# Designing a minibinder for an arginine-rich surface

A lone phenylalanine stands out among the arginines at this site on CK501_12195, a UPF0102 protein from Halomonadaceae. The site is mostly helical, bordered by a short stretch of strand and loop.

Target sequence, possibly one domain of the protein: MDTRSQGRHAETAGADYLESRGLRILERNFNCRAGEIDLIGHDGESLVFIEVRARQEDALVDGATSVDERKRRKLIRAARFYLHRNGLNDCFCRFDMLAVTITREHHYEFEWITNAFDATP

Starting binder, 67 residues: NNKKMERFKVKYEVDKKEVDPEDSDQEIINLYLWVLEMKYGEVEILDAELTPDGKHVNVWYLRPVPQ

Computed backbone of the complex, before any changes:
Amino acid sequence: MDTRSQGRHAETAGADYLESRGLRILERNFNCRAGEIDLIGHDGESLVFIEVRARQEDALVDGATSVDERKRRKLIRAARFYLHRNGLNDCFCRFDMLAVTITREHHYEFEWITNAFDATP
Amino acid sequence: NNKKMERFKVKYEVDKKEVDPEDSDQEIINLYLWVLEMKYGEVEILDAELTPDGKHVNVWYLRPVPQ
């Protein structure tokens, strides 16, 4: 299984996990010109923008802080575009992360981190 | 449709606080296409370029105007 296929499998498994935990998915892989969002959904009454981060169980080093800030910027831009296009500019929303660990035995472990990014779009 | 399409040009000054050192020319251009679309919604882009000195993005576009 190549890296690109593995990433798509991890995102699909993550979406299934989040649904089993009560997330109602509205959009997958939302793109605008200056950014992207892996998942958009409702967690109860909250609108949630979700970044899915997958890693192998034995990964040596996480990405640098500068990479995280660039990704965060793109996520915020995409969220602003989504809210604007849908007339939701006064909606309370949050940014979550789903950490997906791919184990050596070919299954996934999940950690849903609510309010992972402190941003107001 | 009864709307007249008109051609526009806009010149954006690149804000260094909004771009990353790793951004390609196209990524910088795309930021200002996003700004344009935030203002007018979807428009037809005719051309877009980052100036050779990296300081401006020029965008030529069409949008409907009332007759």

All structures and binding effects described here come from computation, and none has been measured.

The binder's first helix lays Trp34 and Met38 against that phenylalanine, the target's Phe81. Around them, the binder's Glu18, Asp20, Asp23, Glu27 and Glu37 form salt bridges with the target. Each design mutates the best binder so far, called the reference, and is compared with it.

## The acidic loop and the first helix

What does Asp20Arg do? It is predicted to destabilize the complex severely, and the design is dropped. In the reference, Asp20 lies against the target's Arg70 and forms a salt bridge with Arg73. The mutant cannot be placed reliably, but a positive charge among these arginines probably turns attraction into repulsion.

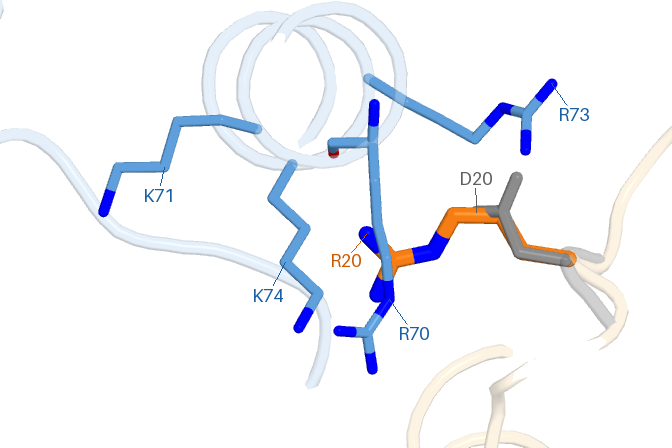
Asp20Arg laid onto the earlier pose, with the old side chain gray, the new one orange, and target Arg70, Lys71, Arg73 and Lys74 blue. Only one of the repeated predictions is pictured each time, with dashes for its possible hydrogen bonds; the discussion ignores those that don't recur across predictions.

How does Met38Phe compare? Predicted binding is about the same, so methionine stays. Both side chains rest on the target's Phe81 and His84, and both residues make a backbone hydrogen bond to His84. The ring also reaches target Arg80, and the binder's Glu37 now meets Phe81, but the added contact brings no clear benefit.

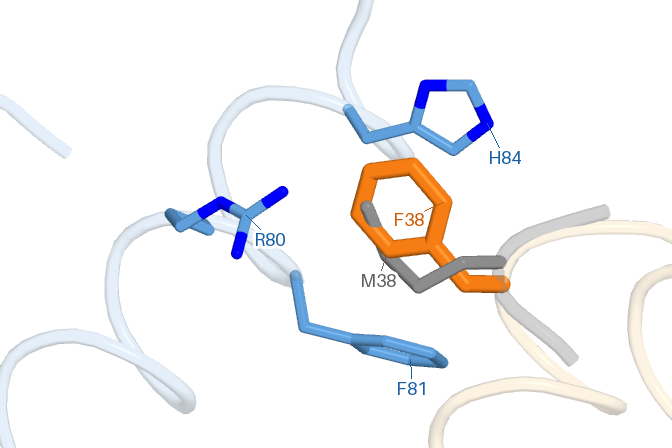
Met38Phe with target Arg80, Phe81 and His84.

What follows from Trp34Tyr? This design is predicted to bind better and becomes the reference. Tryptophan contacts the target's Ala34, Arg77, Arg80 and Phe81, and donates a hydrogen bond to the backbone of Arg77. Tyrosine keeps that bond while trading Arg80 for Cys32. Its smaller ring may fit more comfortably in this version of the binder.

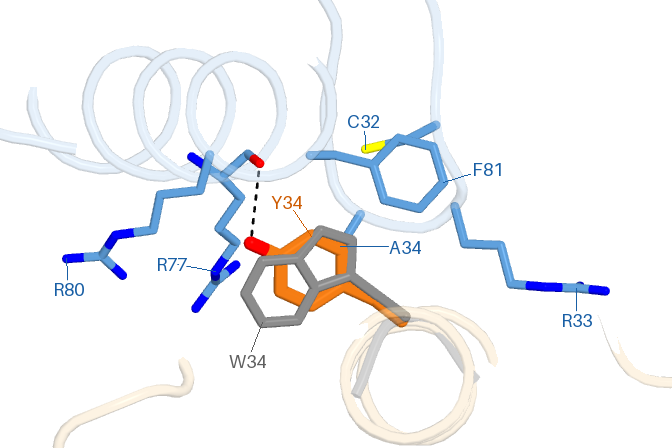
Trp34Tyr with target Cys32, Arg33, Ala34, Arg77, Arg80 and Phe81.

Where does Glu37Asn lead? The mutation is predicted to impair binding greatly and is not kept. Glu37 lies along the target's Arg33 and pairs with its charge. Asparagine is shorter and neutral, so it cannot form that salt bridge, a likely reason why no dependable binding arrangement emerges.

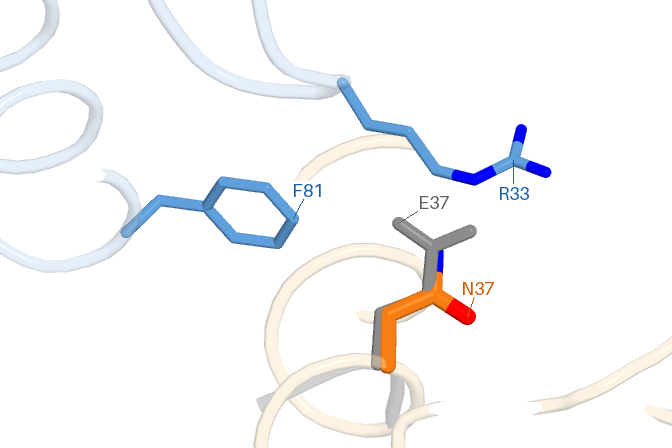
Asn37 of Glu37Asn laid onto the earlier pose, with target Arg33 and Phe81.

And Glu37Thr? It is predicted to bind far worse, so Glu37 remains. The binder's position on the target is again uncertain. Threonine is less suited to helices and, like asparagine, lacks the reach and charge to pair with target Arg33. That shared shortcoming suggests the salt bridge matters.

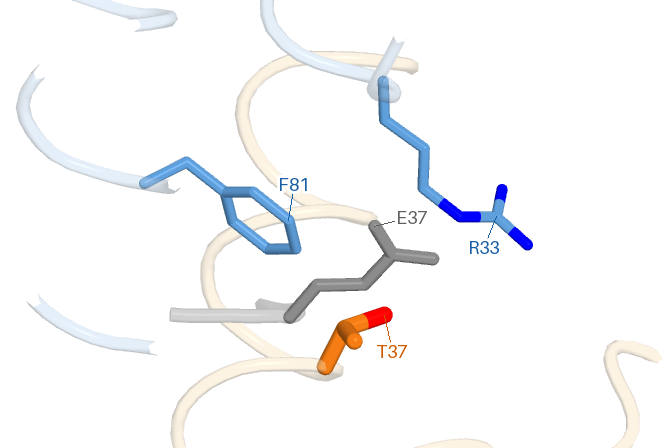
Glu37Thr with target Arg33 and Phe81.

What happens with Asp23Ser + Tyr34Ile? The pair is predicted to destabilize the complex greatly and is discarded. Serine cannot keep Asp23's salt bridge to target Arg70, while isoleucine has neither Tyr34's ring nor a side-chain donor for the backbone of target Arg77. No trustworthy model of the complex results, and either mutation or both could be responsible.

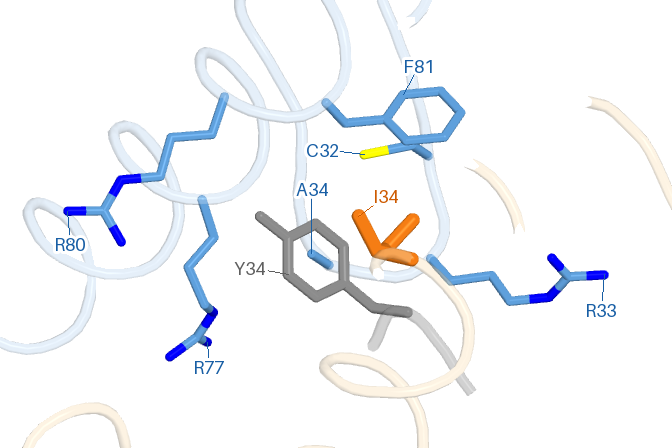
Tyr34Ile with target Cys32, Arg33, Ala34, Arg77, Arg80 and Phe81.

## The edges of the interface

What is the effect of Lys17Arg? The design is predicted to bind much worse, and the reference stands. Lys17, in a binder loop, makes a backbone hydrogen bond to the target's Arg73, whereas arginine only brushes that residue. Since the charge is unchanged, the bulkier group may be shifting the loop, though the contacts do not fully explain so large a loss.

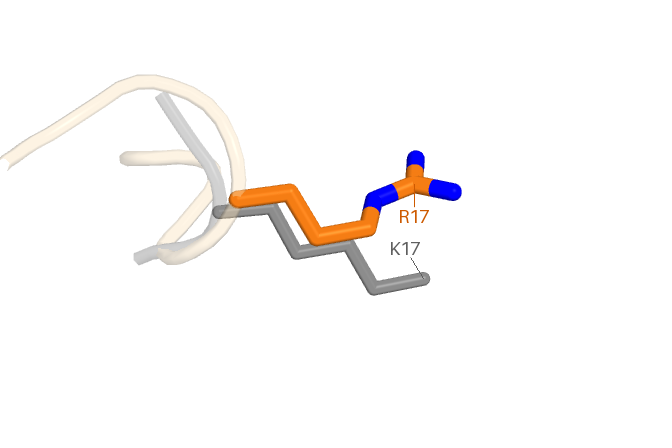
Lys17Arg, with no target residue close enough to be drawn.

How does Ile45Gln fare? It is predicted to stabilize the complex and is carried forward. Ile45, on the binder's second strand, only grazes target Arg33, and glutamine makes no lasting contact, although the binder's Asn30 gains contact with Arg33. A polar side chain may suit this spot better than a hydrophobic one, but the contacts leave the cause unclear.

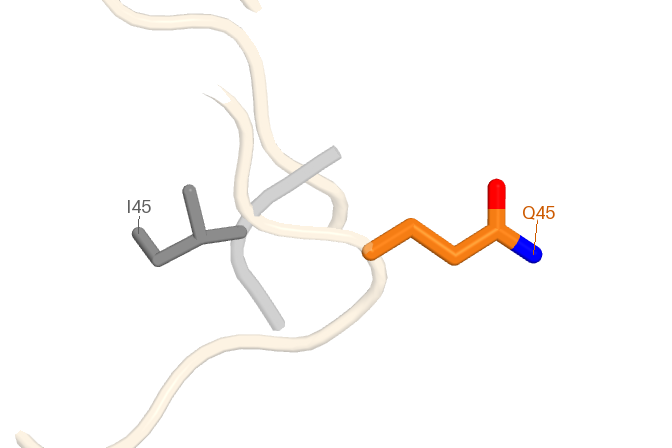
Ile45Gln with the old binder laid onto the new pose and no target residue close enough to be drawn.

What comes of Lys17Ser + Gly41Phe? Together they are predicted to improve binding, and both enter the reference. Lys17 by now scarcely reaches target Arg73, and Ser17 restores the backbone hydrogen bond. In another loop, Phe41 rests on target Arg85, where glycine has no stable contact. Aromatic rings often lie well against arginine.

Elsewhere in the binder, Glu37 gains contact with target Phe81 and a backbone hydrogen bond to Arg85. Gln45 now hydrogen-bonds to target Arg33, while Asn30 loses touch with it. Neither mutation is tested alone, so the credit cannot be divided.

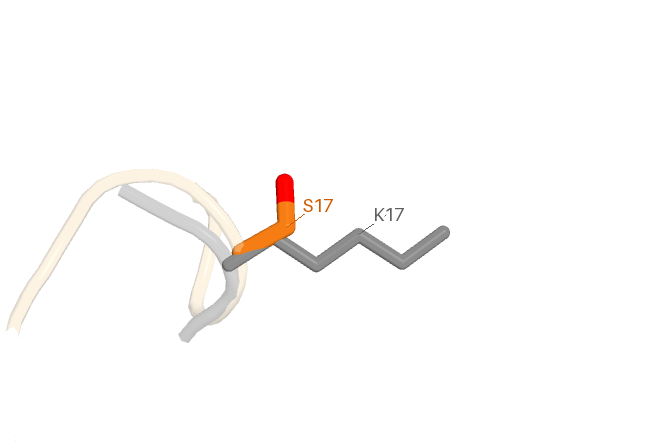
Lys17Ser, with no target residue close enough to be drawn.

## The aromatic side chains

What does Tyr34Phe change? It is predicted to impair binding sharply, so tyrosine stays. The ring still contacts the target's Cys32, Ala34, Arg77 and Phe81, but without the hydroxyl, the hydrogen bond to the Arg77 backbone disappears. The binder's Glu37 also loses target Phe81, and Gln45 loses its bond to target Arg33. Packing alone appears insufficient here, and the donor may help hold the whole helix in place.

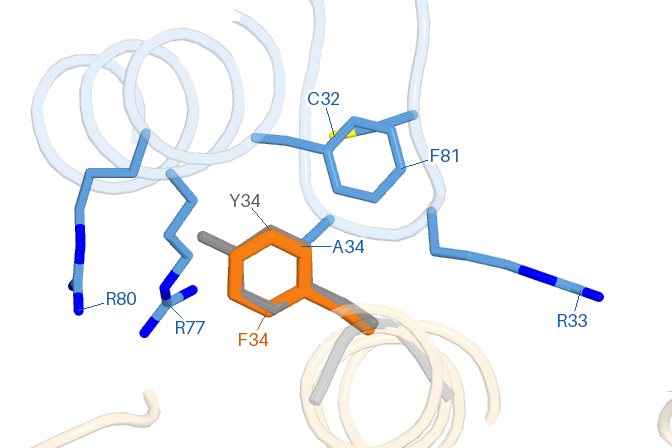
Tyr34Phe with target Cys32, Arg33, Ala34, Arg77, Arg80 and Phe81.

How does Phe41Trp perform? It is predicted to bind about as well as the reference, which keeps Phe41. Either ring rests on the target's Arg85, and Trp41 adds a backbone hydrogen bond to it. The position seems to have room for a larger aromatic group without rewarding it.

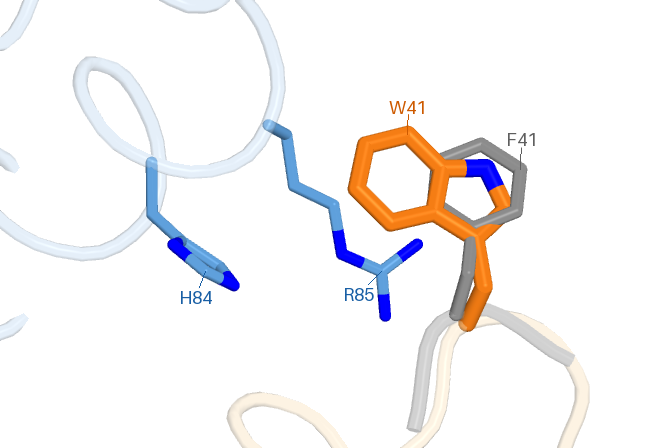
Phe41Trp with target His84 and Arg85.

What about Tyr34Trp? The predicted stability of the complex hardly changes, and tyrosine is retained. Tryptophan keeps tyrosine's contacts, including the hydrogen bond to the backbone of target Arg77, and adds Arg80. The binder's Asp20 also settles against target Arg73. Tyrosine's earlier advantage thus seems to depend on the rest of the binder. What both rings offer, and phenylalanine lacks, is a hydrogen-bond donor.

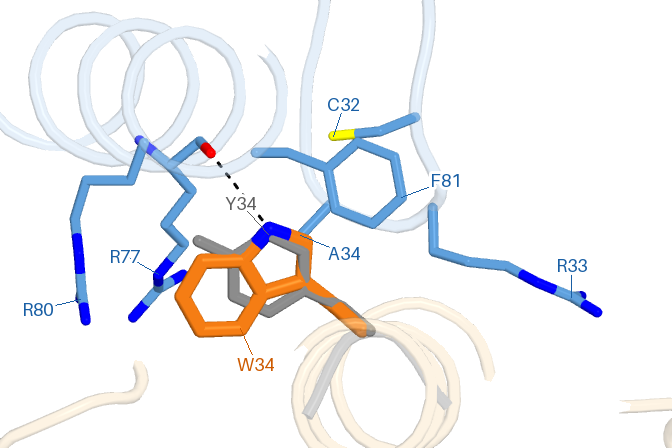
Tyr34Trp with target Cys32, Arg33, Ala34, Arg77, Arg80 and Phe81.

## The second strand and the helix face

What results from Gln45Asp? Predicted binding stays roughly level, and Gln45 is kept. Glutamine's hydrogen bond to target Arg33 is lost, and the shorter aspartate finds no steady partner despite its negative charge. Meanwhile, the binder's Asn30 regains Arg33 and Phe41 reaches target His84. The lost bond appears dispensable, perhaps because these contacts compensate.

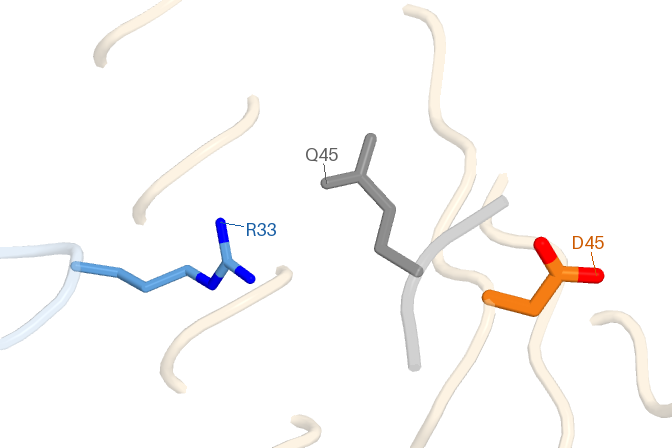
Gln45Asp with target Arg33.

What does Met38Gln do to the complex? It is predicted to destabilize it strongly, and the design is set aside. In this reference, Met38 covers the target's Arg80, Phe81 and His84, with a backbone hydrogen bond to His84. Glutamine is similar in length but polar, and the mutant has no reliable placement. Since phenylalanine is tolerated in the earlier design, hydrophobic character probably matters more than exact shape.

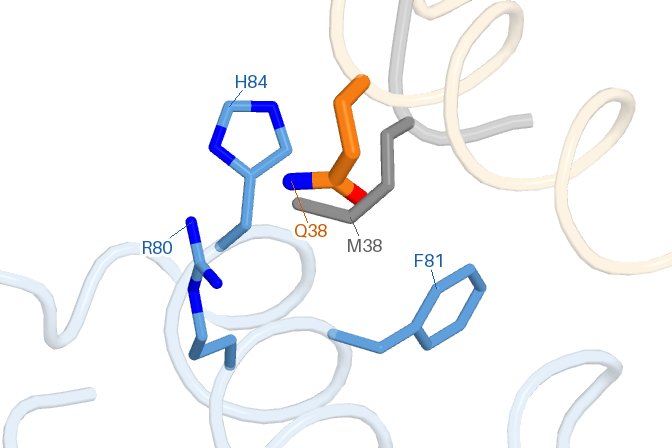
Met38Gln with target Arg80, Phe81 and His84.

How does Leu31Ile + Glu37Gly turn out? This design is predicted to bind far worse, and neither mutation is adopted. Ile31 contacts target Arg77 just as leucine does. Gly37 keeps the backbone hydrogen bond to target Arg85 but gives up the Arg33 salt bridge and the contacts with Arg33 and Phe81. Also lost are the hydrogen bonds from the binder's Glu18 backbone to target Arg73 and from Gln45 to target Arg33.

The other substitutions at position 37 make glycine, which also tends to loosen helices, the likelier cause. A contribution from isoleucine cannot be excluded.

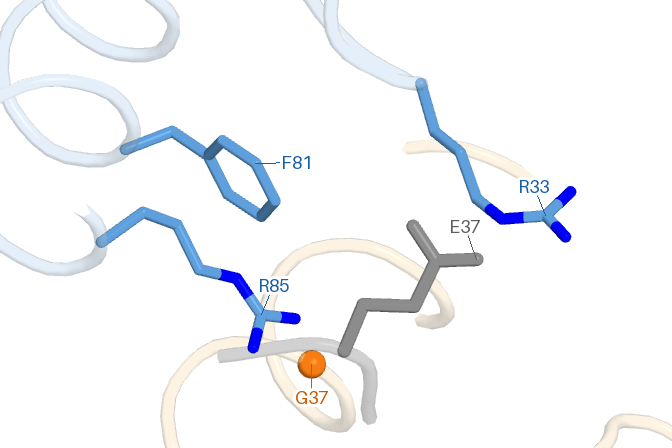
Glu37Gly with target Arg33, Phe81 and Arg85.

What difference does Glu27Asp make? Predicted binding is essentially unchanged, so Glu27 remains. Glutamate forms salt bridges with the target's Arg70 and Lys74, while the shorter aspartate reaches only Arg70. This suggests that the link to Lys74 adds little as long as the acid still pairs with Arg70.

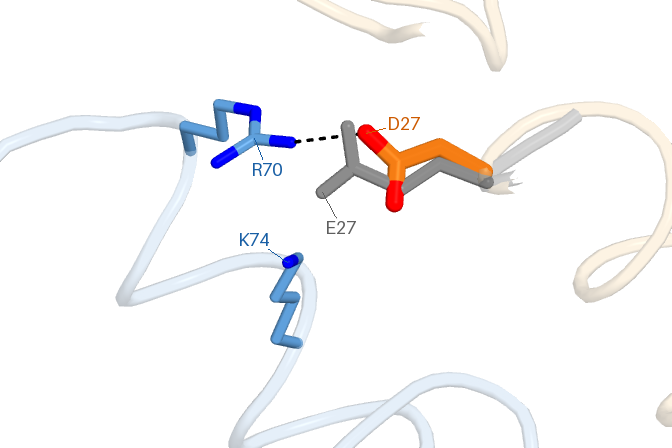
Glu27Asp with target Arg70 and Lys74.

## The whole interface

The best design carries Lys17Ser + Trp34Tyr + Gly41Phe + Ile45Gln. It is predicted to bind far better than the starting binder, and its interface is modelled with confidence.

Final binder: NNKKMERFKVKYEVDKSEVDPEDSDQEIINLYLYVLEMKYFEVEQLDAELTPDGKHVNVWYLRPVPQ

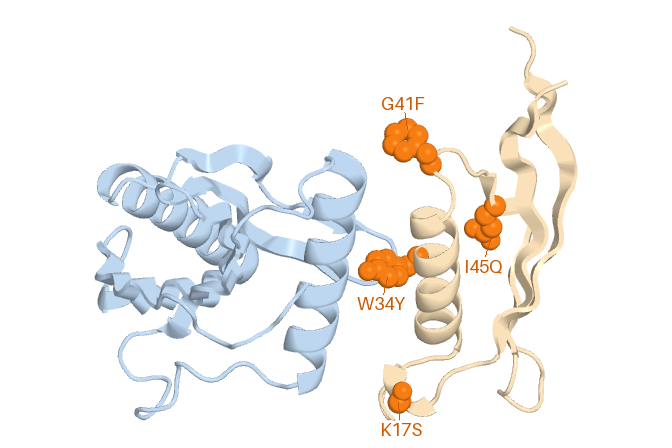
The final complex, with the target pale blue, the binder pale orange, and side chains that differ from the start shown as orange spheres.

## What this target wants from a binder

At the center, the predictions favor an aromatic side chain at binder position 34 that can donate a hydrogen bond to the backbone of target Arg77. Tyrosine serves, as does tryptophan in the final background. Beside it, position 38 favors a hydrophobic residue, methionine or phenylalanine, against target Phe81 and His84.

Around this core, the predictions favor acids facing the target's positive charges, most clearly Glu37 at Arg33 and Asp20 at Arg73. Position 27 accepts either acid opposite target Arg70. The binder's Glu18 and Asp23 also form salt bridges, but neither is tested alone.

At the edges, the favored combination is serine at binder position 17 with phenylalanine or tryptophan at 41, resting on target Arg85. Position 45 favors a polar residue, glutamine or aspartate. The predictions argue against arginine at 17 or 20, a ring without a donor at 34, a short neutral residue at 37, and glutamine at 38.